User: My target is ATP synthase subunit delta from an Ignavibacteriaceae bacterium, possibly just one domain of it: MADYKVSYRYANSLLDLALEKKMIDSISSDMEFLQKTLKENPALKRALSNPVIKSHLKIKLIDEIFKDKVDNETIGYLKFLVKKGRENLLDNIVSAFLEIKDDHLGIANVEVVVASQLSGEQIESLRKKFEAYLNKKVRLNIIIDEKIIGGFVAKVKDTVFDASIRHQLQLLKKQLIQGGAILN

The starting minibinder is: DEDKRIAEKEFEVFLALLLDELEEIYDDDDGDDDELRERLDELQEFFIDAIIARVKFFRDDDDDDDDDQ

Co-folded model of the target and the binder:
Amino acid sequence: MADYKVSYRYANSLLDLALEKKMIDSISSDMEFLQKTLKENPALKRALSNPVIKSHLKIKLIDEIFKDKVDNETIGYLKFLVKKGRENLLDNIVSAFLEIKDDHLGIANVEVVVASQLSGEQIESLRKKFEAYLNKKVRLNIIIDEKIIGGFVAKVKDTVFDASIRHQLQLLKKQLIQGGAILN
Amino acid sequence: DEDKRIAEKEFEVFLALLLDELEEIYDDDDGDDDELRERLDELQEFFIDAIIARVKFFRDDDDDDDDDQ
Repeated sequence: MADYKVSYRYANSLLDLALEKKMIDSISSDMEFLQKTLKENPALKRALSNPVIKSHLKIKLIDEIFKDKVDNETIGYLKFLVKKGRENLLDNIVSAFLEIKDDHLGIANVEVVVASQLSGEQIESLRKKFEAYLNKKVRLNIIIDEKIIGGFVAKVKDTVFDASIRHQLQLLKKQLIQGGAILN
Repeated sequence: DEDKRIAEKEFEVFLALLLDELEEIYDDDDGDDDELRERLDELQEFFIDAIIARVKFFRDDDDDDDDDQ
């Protein structure tokens, strides 16, 4: 609620910085690296969020862990969050930034659940199909779930697109019109 | 590499227990023992250095080329 609104406000501020400095790609890479680092190091994430830990030690964490791994602008932004007492929202701010950055760039993130591994050519063909359908650039995230029965299930934000159902309906329509003329 | 993964998990558990202990001590601290607070500050510095060491040692996306030519 309040944390969500505050996190988006700080994420928009970071996007504005990235646009002003023409560093959207590098700051986006920095945010992905930060997200991965926090995910892989729960004690780091917990320490940054902990009000018992002194601010100058949180600054030391940021400097030592991210120096030479991310842009100086990113380091400055992280220190700014600590100085504002908002470092406990860092994970939310990073997630919000990556989302609003993609919206700004016209990139749709599509999760695709398939029964089995796709080839690189199948993935590229699927991406182009979604780009044509959505009229946006598409980034695919492929998830394998052997429990699905044929085809694929795709999610764009909160919208579920099931091409297997659509395809089966189109095949049935074609069979009824063209191949099923004998059935009457 | 299994030995490294085991050490990584054990170090992470150690850090979690240490932070739990720090939180418990600060929750019990009424703020009128200056010597205790100085020792707690030193413990925080040790804890922070341990996190830094853990992150740097187990960072698996470090693209060092160790190929000897």

Where does it sit?

Advisor: Its two helices lie across a mostly helical site. Binder helix 1 runs past target P42, A43, R46 and N50. Helix 2 covers the target's nonpolar L44, I53, L57, L61 and I65, bordered by charged K54, K60, E64 and K69. All structures and changes in binding here are computed, not measured.

User: What happens with D62Q, in binder helix 2?

Advisor: Computed binding stays about the same. D62 forms a salt bridge with target K69, whereas neutral Q62 only grazes target K36 and E40, and binder R59 gains contact with target I65. The bridge seems dispensable, and the starting design stays.

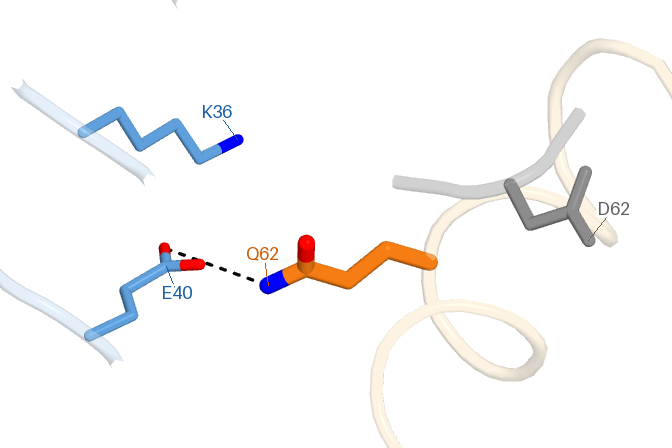
D62Q near target K36 and E40, with the old binder laid onto the new pose, the old side chain gray, the new one orange and target residues blue. The close-ups each come from a single predicted structure, whose polar contacts are dashed; the text counts only contacts that most of the models share.

User: What about A16V in helix 1 with I52V in helix 2?

Advisor: The predicted effect is neutral, so neither is kept. V16 trades alanine's backbone hydrogen bond to target R46 for contact with target P42 and A43. The shorter V52 still reaches target E64 but loses K60 and L61. Elsewhere, binder L19 gains contacts while E23 and F47 lose some, so gains and losses may cancel.

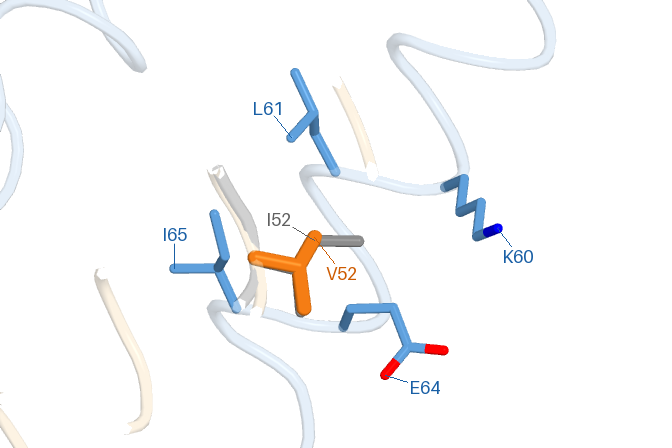
I52V with target K60, L61, E64 and I65.

User: And L40F, in helix 2?

Advisor: The modelled interface improves. L40 has no lasting contact with the target, but the larger F40 rests against target V52. Covering that nonpolar side chain probably outweighs what is lost: binder A16's hydrogen bond to target R46, binder Q44's to the backbone of target V52, and binder E23's packing against target N50. This variant becomes the best design so far.

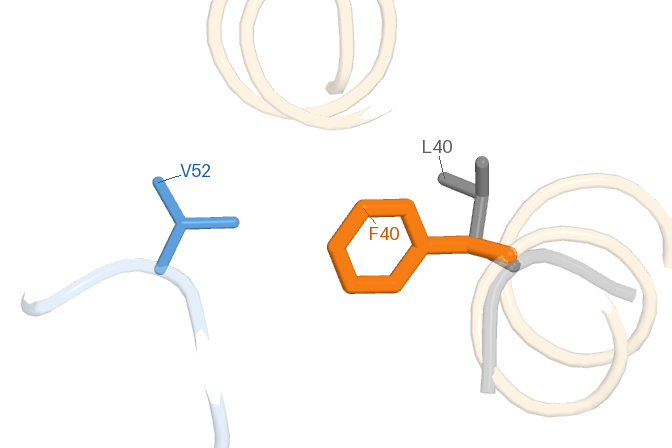
L40F beside target V52.

User: How does D49N, in helix 2, compare with that?

Advisor: Computed binding holds level. The salt bridge to target K60 becomes a hydrogen bond from the similarly sized amide, suggesting that a neutral polar partner serves this lysine about as well. D49 stays.

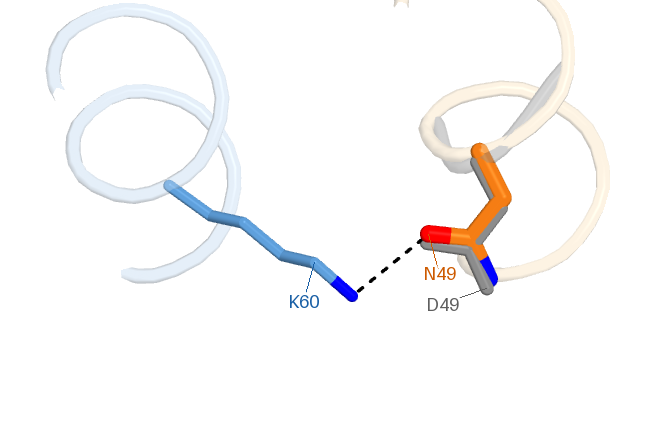
D49N beside target K60.

User: What do L19P and Y26V do together in helix 1?

Advisor: Computed binding goes down sharply, and both are discarded. Before, L19 lies against target R46 and Y26 against target V52; afterwards, the binder cannot be placed reliably. Proline lacks the backbone hydrogen that a helix needs, and valine has less reach than tyrosine, so either could be responsible.

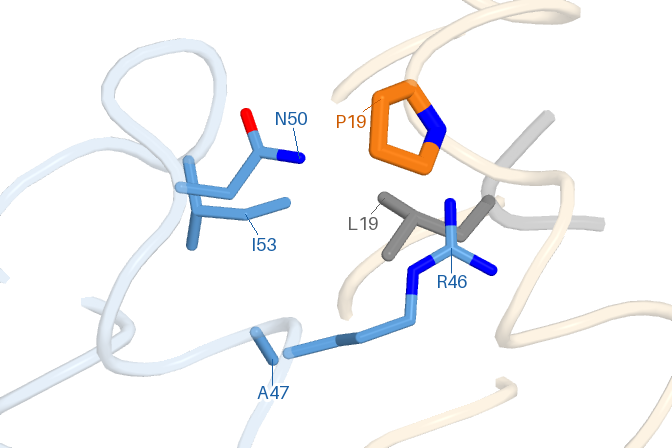
L19P, with the variant superimposed on the earlier pose, near target R46, A47, N50 and I53.

User: What about E8I, in helix 1?

Advisor: The modelled interface is essentially unchanged. Neither glutamate nor isoleucine engages the target consistently, so the added nonpolar surface probably has nothing to cover. E8 remains.

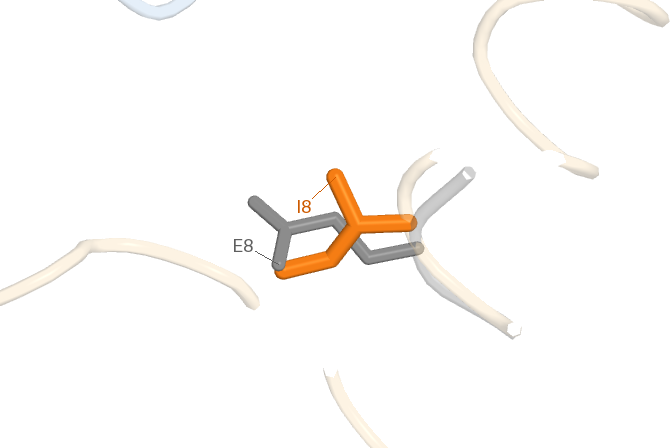
E8I, with no target residue close enough to draw.

User: And D62M, in helix 2?

Advisor: The predicted effect is neutral. In the best design so far, D62 no longer has a stable partner on the target, and methionine finds none either. The replacement is dropped.

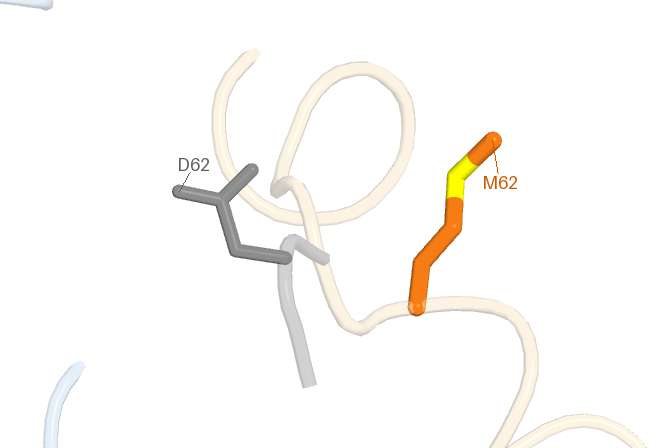
D62M, with the old binder overlaid on the new pose and no target residue in drawing range.

User: How does L19H fare in helix 1?

Advisor: The modelled interface deteriorates, so L19 stays. Leucine leans on target R46, while histidine touches target R46, A47 and N50 and hydrogen-bonds to R46 and N50. These added contacts do not explain the decline. Possibly they fail to repay the cost of stripping water from a polar ring.

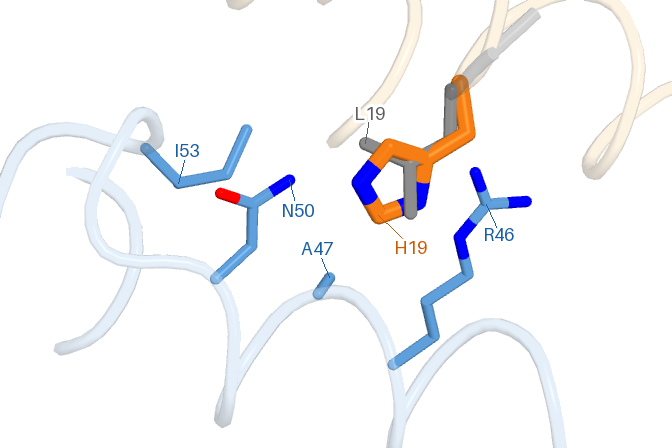
L19H among target R46, A47, N50 and I53.

User: What does E45Q do in helix 2?

Advisor: Computed binding hardly moves. E45 lies against target L57, whereas Q45 only brushes target L57 and K60. Neither the charge nor that packing appears decisive, and E45 is retained.

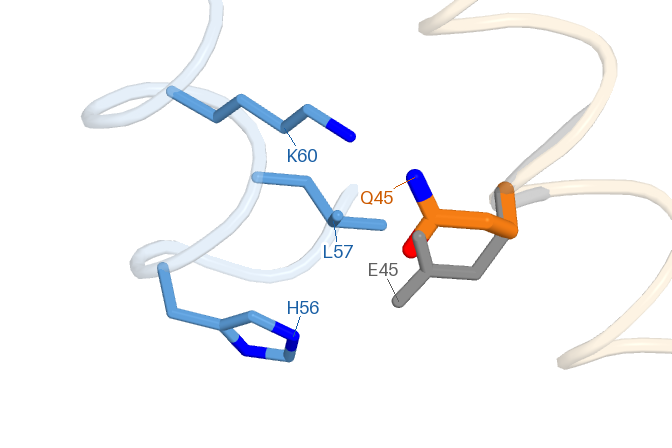
E45Q with target H56, L57 and K60.

User: What about E12R in helix 1 with R54Q in helix 2?

Advisor: The predicted effect is negative, and neither is kept. E12 sits against target P42 and hydrogen-bonds to the backbone of target A43; R12 bonds to the backbone of target E40 instead. R54 hydrogen-bonds to target N41, while the shorter Q54 merely skims target N41 and A43. Both disturb the same patch, so their effects cannot be separated.

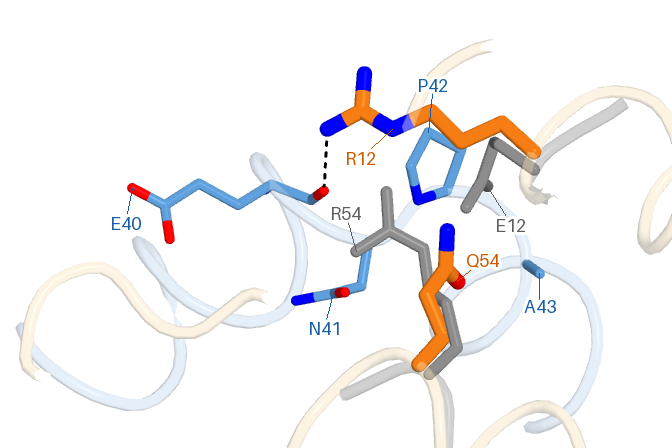
E12R and R54Q with target E40, N41, P42 and A43.

User: And L19M in helix 1 with F58V in helix 2?

Advisor: Computed binding goes up. M19 keeps leucine's contact with target R46 and extends to target N50, V52 and I53, plausibly because its unbranched, nonpolar chain can bend along that surface. V58 meets target E40, where F58 has no regular partner. Binder A16 also regains its backbone hydrogen bond to target R46, and binder R59 reaches target F33. Neither replacement can be credited alone, and both join F40 in the best design so far.

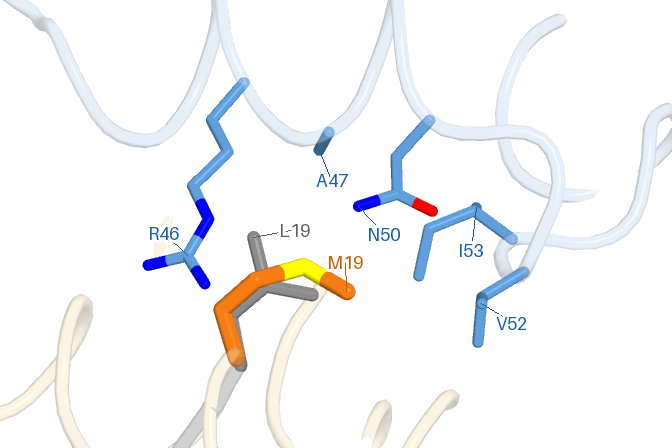
L19M among target R46, A47, N50, V52 and I53.

User: What happens with D65L, in the binder's tail?

Advisor: The predicted effect is neutral, and D65 stays. Neither side chain settles on the target. Binder K56 loses its salt bridge with target E64, apparently at little cost.

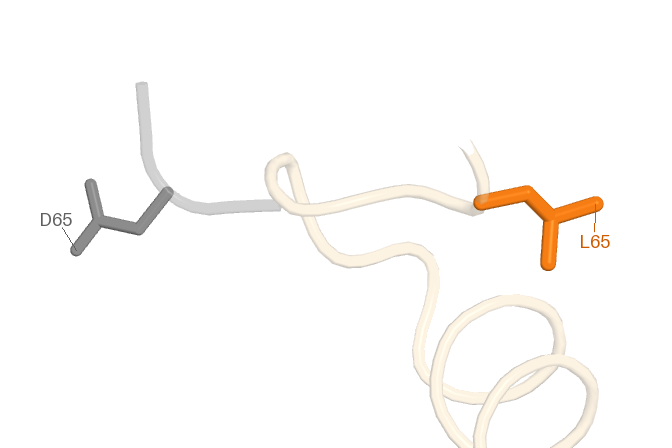
D65L, with the old binder superimposed on the new pose and no target residue near enough to show.

User: How about E12Q, in helix 1?

Advisor: Computed binding goes down, so E12 stays. Glutamine has nearly the same shape, yet only grazes target P42 and A43 and loses the hydrogen bond to the A43 backbone. Binder R54 also loses its hydrogen bonds to target E40 and N41, although binder R59 gains packing on target I65 and no longer has its charge close to target K69. A charged carboxylate is probably the better partner for a backbone NH at the start of a target helix.

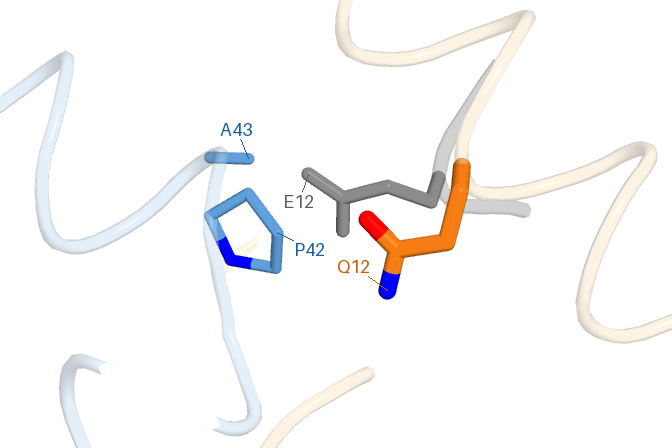
E12Q beside target P42 and A43.

User: What about I6R in helix 1 with R59F in helix 2?

Advisor: The modelled interface deteriorates, and the pair is set aside. Position 6 stays clear of the interface either way. F59 fits against target F33, T37, I65 and K69 but cannot make arginine's hydrogen bond to the I65 backbone. Binder R54 again loses its bonds to target E40 and N41. Lost polar contacts may outweigh the new packing, though I6R could contribute too.

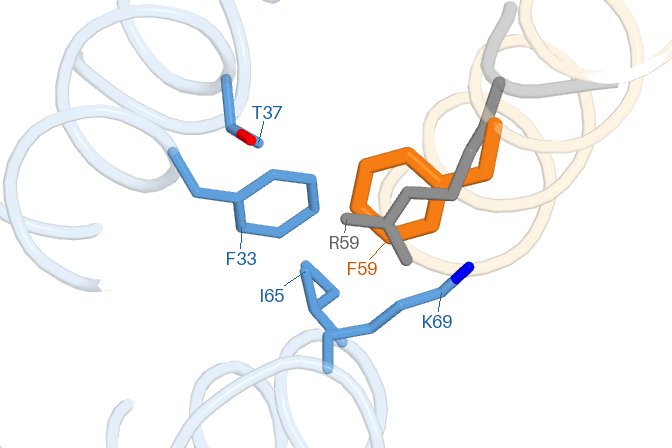
R59F among target F33, T37, I65 and K69.

User: And E45M, in helix 2?

Advisor: Computed binding is about level, so E45 remains. Methionine rests on target L57 as glutamate does, and binder K56's salt bridge to target E64 disappears. Together with E45Q, this suggests that the position tolerates charged, polar and nonpolar side chains of similar length.

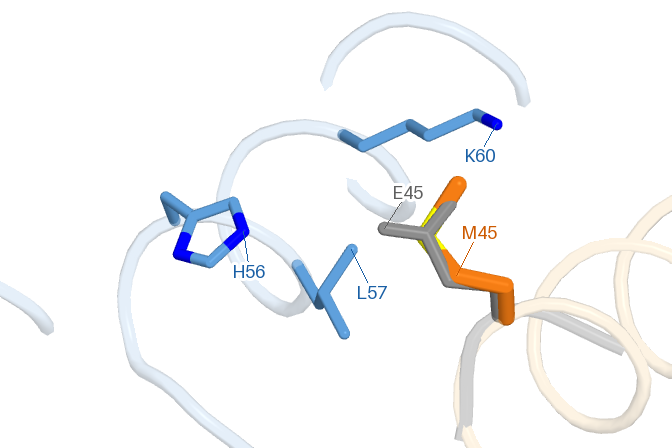
E45M with target H56, L57 and K60.

User: What do F11L in helix 1 and D62M in helix 2 do?

Advisor: The modelled interface is much the same, and neither is adopted. Position 11 has no persistent target contact with either residue. D62 now lies near the similarly charged target E40; methionine removes that pairing without finding a partner, so any repulsion seems minor.

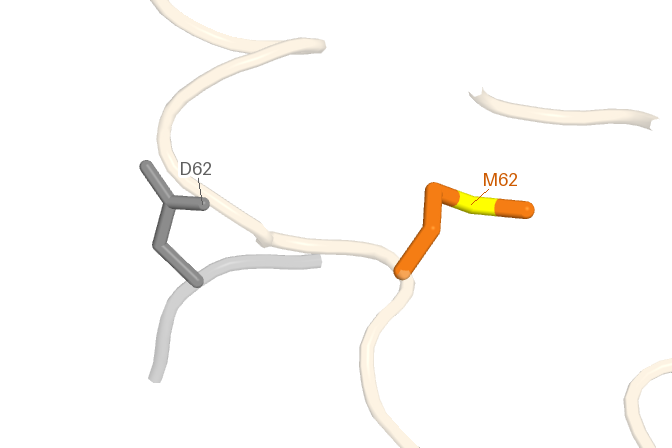
D62M, with the old binder laid over the new pose and no target residue close enough to appear.

User: How does E12L fare in helix 1?

Advisor: The predicted effect is strongly negative, and E12 is retained. Leucine's side chain cannot hydrogen-bond to the backbone of target A43, and contact with target P42 goes too, as does binder R54's bond to the backbone of target E40. The decline from glutamate to glutamine to leucine suggests that this spot needs a hydrogen-bond acceptor, preferably a charged one.

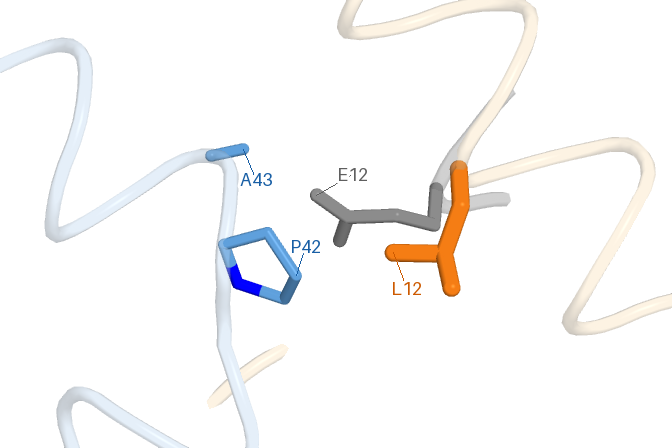
E12L beside target P42 and A43.

User: What about E23Y in helix 1 with K56R in helix 2?

Advisor: The modelled interface deteriorates severely, so neither is kept. Beforehand, E23 forms a salt bridge with target R46 and a hydrogen bond with target N50, and K56 pairs with target E64. The variant has no trustworthy placement from which to read contacts. E23Y is the likelier cause, since it swaps a charge for a bulky ring while K56R preserves charge, but neither is tested alone.

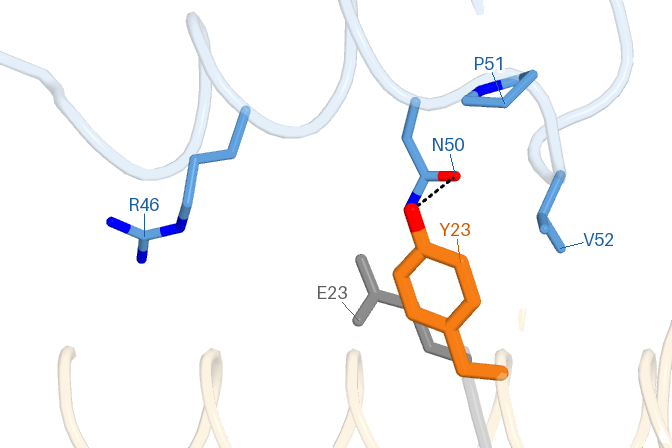
E23Y with target R46, N50, P51 and V52.

User: Which design is best overall?

Advisor: The one carrying L19M, L40F and F58V. Its predicted binding is far better than the starting design's, and its interface is modelled with confidence.

Its sequence is: DEDKRIAEKEFEVFLALLMDELEEIYDDDDGDDDELRERFDELQEFFIDAIIARVKFVRDDDDDDDDDQ

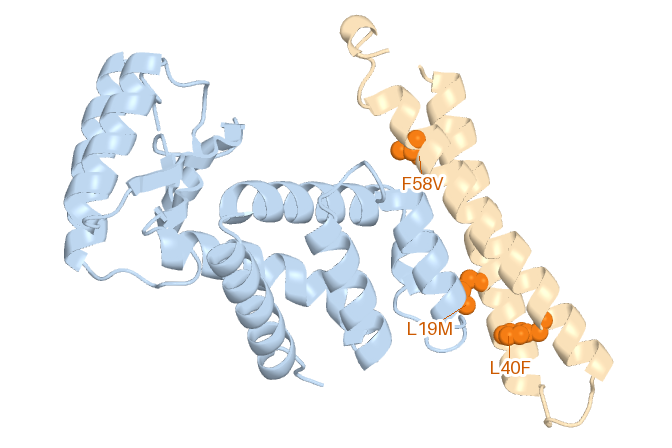
The whole final complex, with the target pale blue, the binder pale orange and side chains that differ from the start as orange spheres.

User: What does this target want from a binder?

Advisor: The predictions favor a nonpolar core edged by well-placed polar groups. Binder L15, F47, I48, I51, I52 and V55 cover the surface formed by target A43, L44, A47, I53, L57, L61 and I65, though most of these binder positions are never varied. Beside that core, they favor an aromatic side chain at binder position 40, against target V52. Flexible, nonpolar M19 and small V58 are favored as a pair.

Among the polar positions, the clearest preference is glutamate at binder position 12, facing the backbone of target A43. Paired replacements suggest, less firmly, keeping acidic E23 for target R46 and N50, and the long hydrogen-bond donors R54 and R59 for target E40, N41 and I65. Binder positions 8, 11, 45, 49, 62 and 65 tolerate the replacements tried, without predicted gain.

The predictions argue against neutral or nonpolar residues at binder position 12, histidine at 19, and probably proline within helix 1. Extra contacts alone are a poor guide, especially when they may bury a polar group or come at the cost of a hydrogen bond to the target's backbone.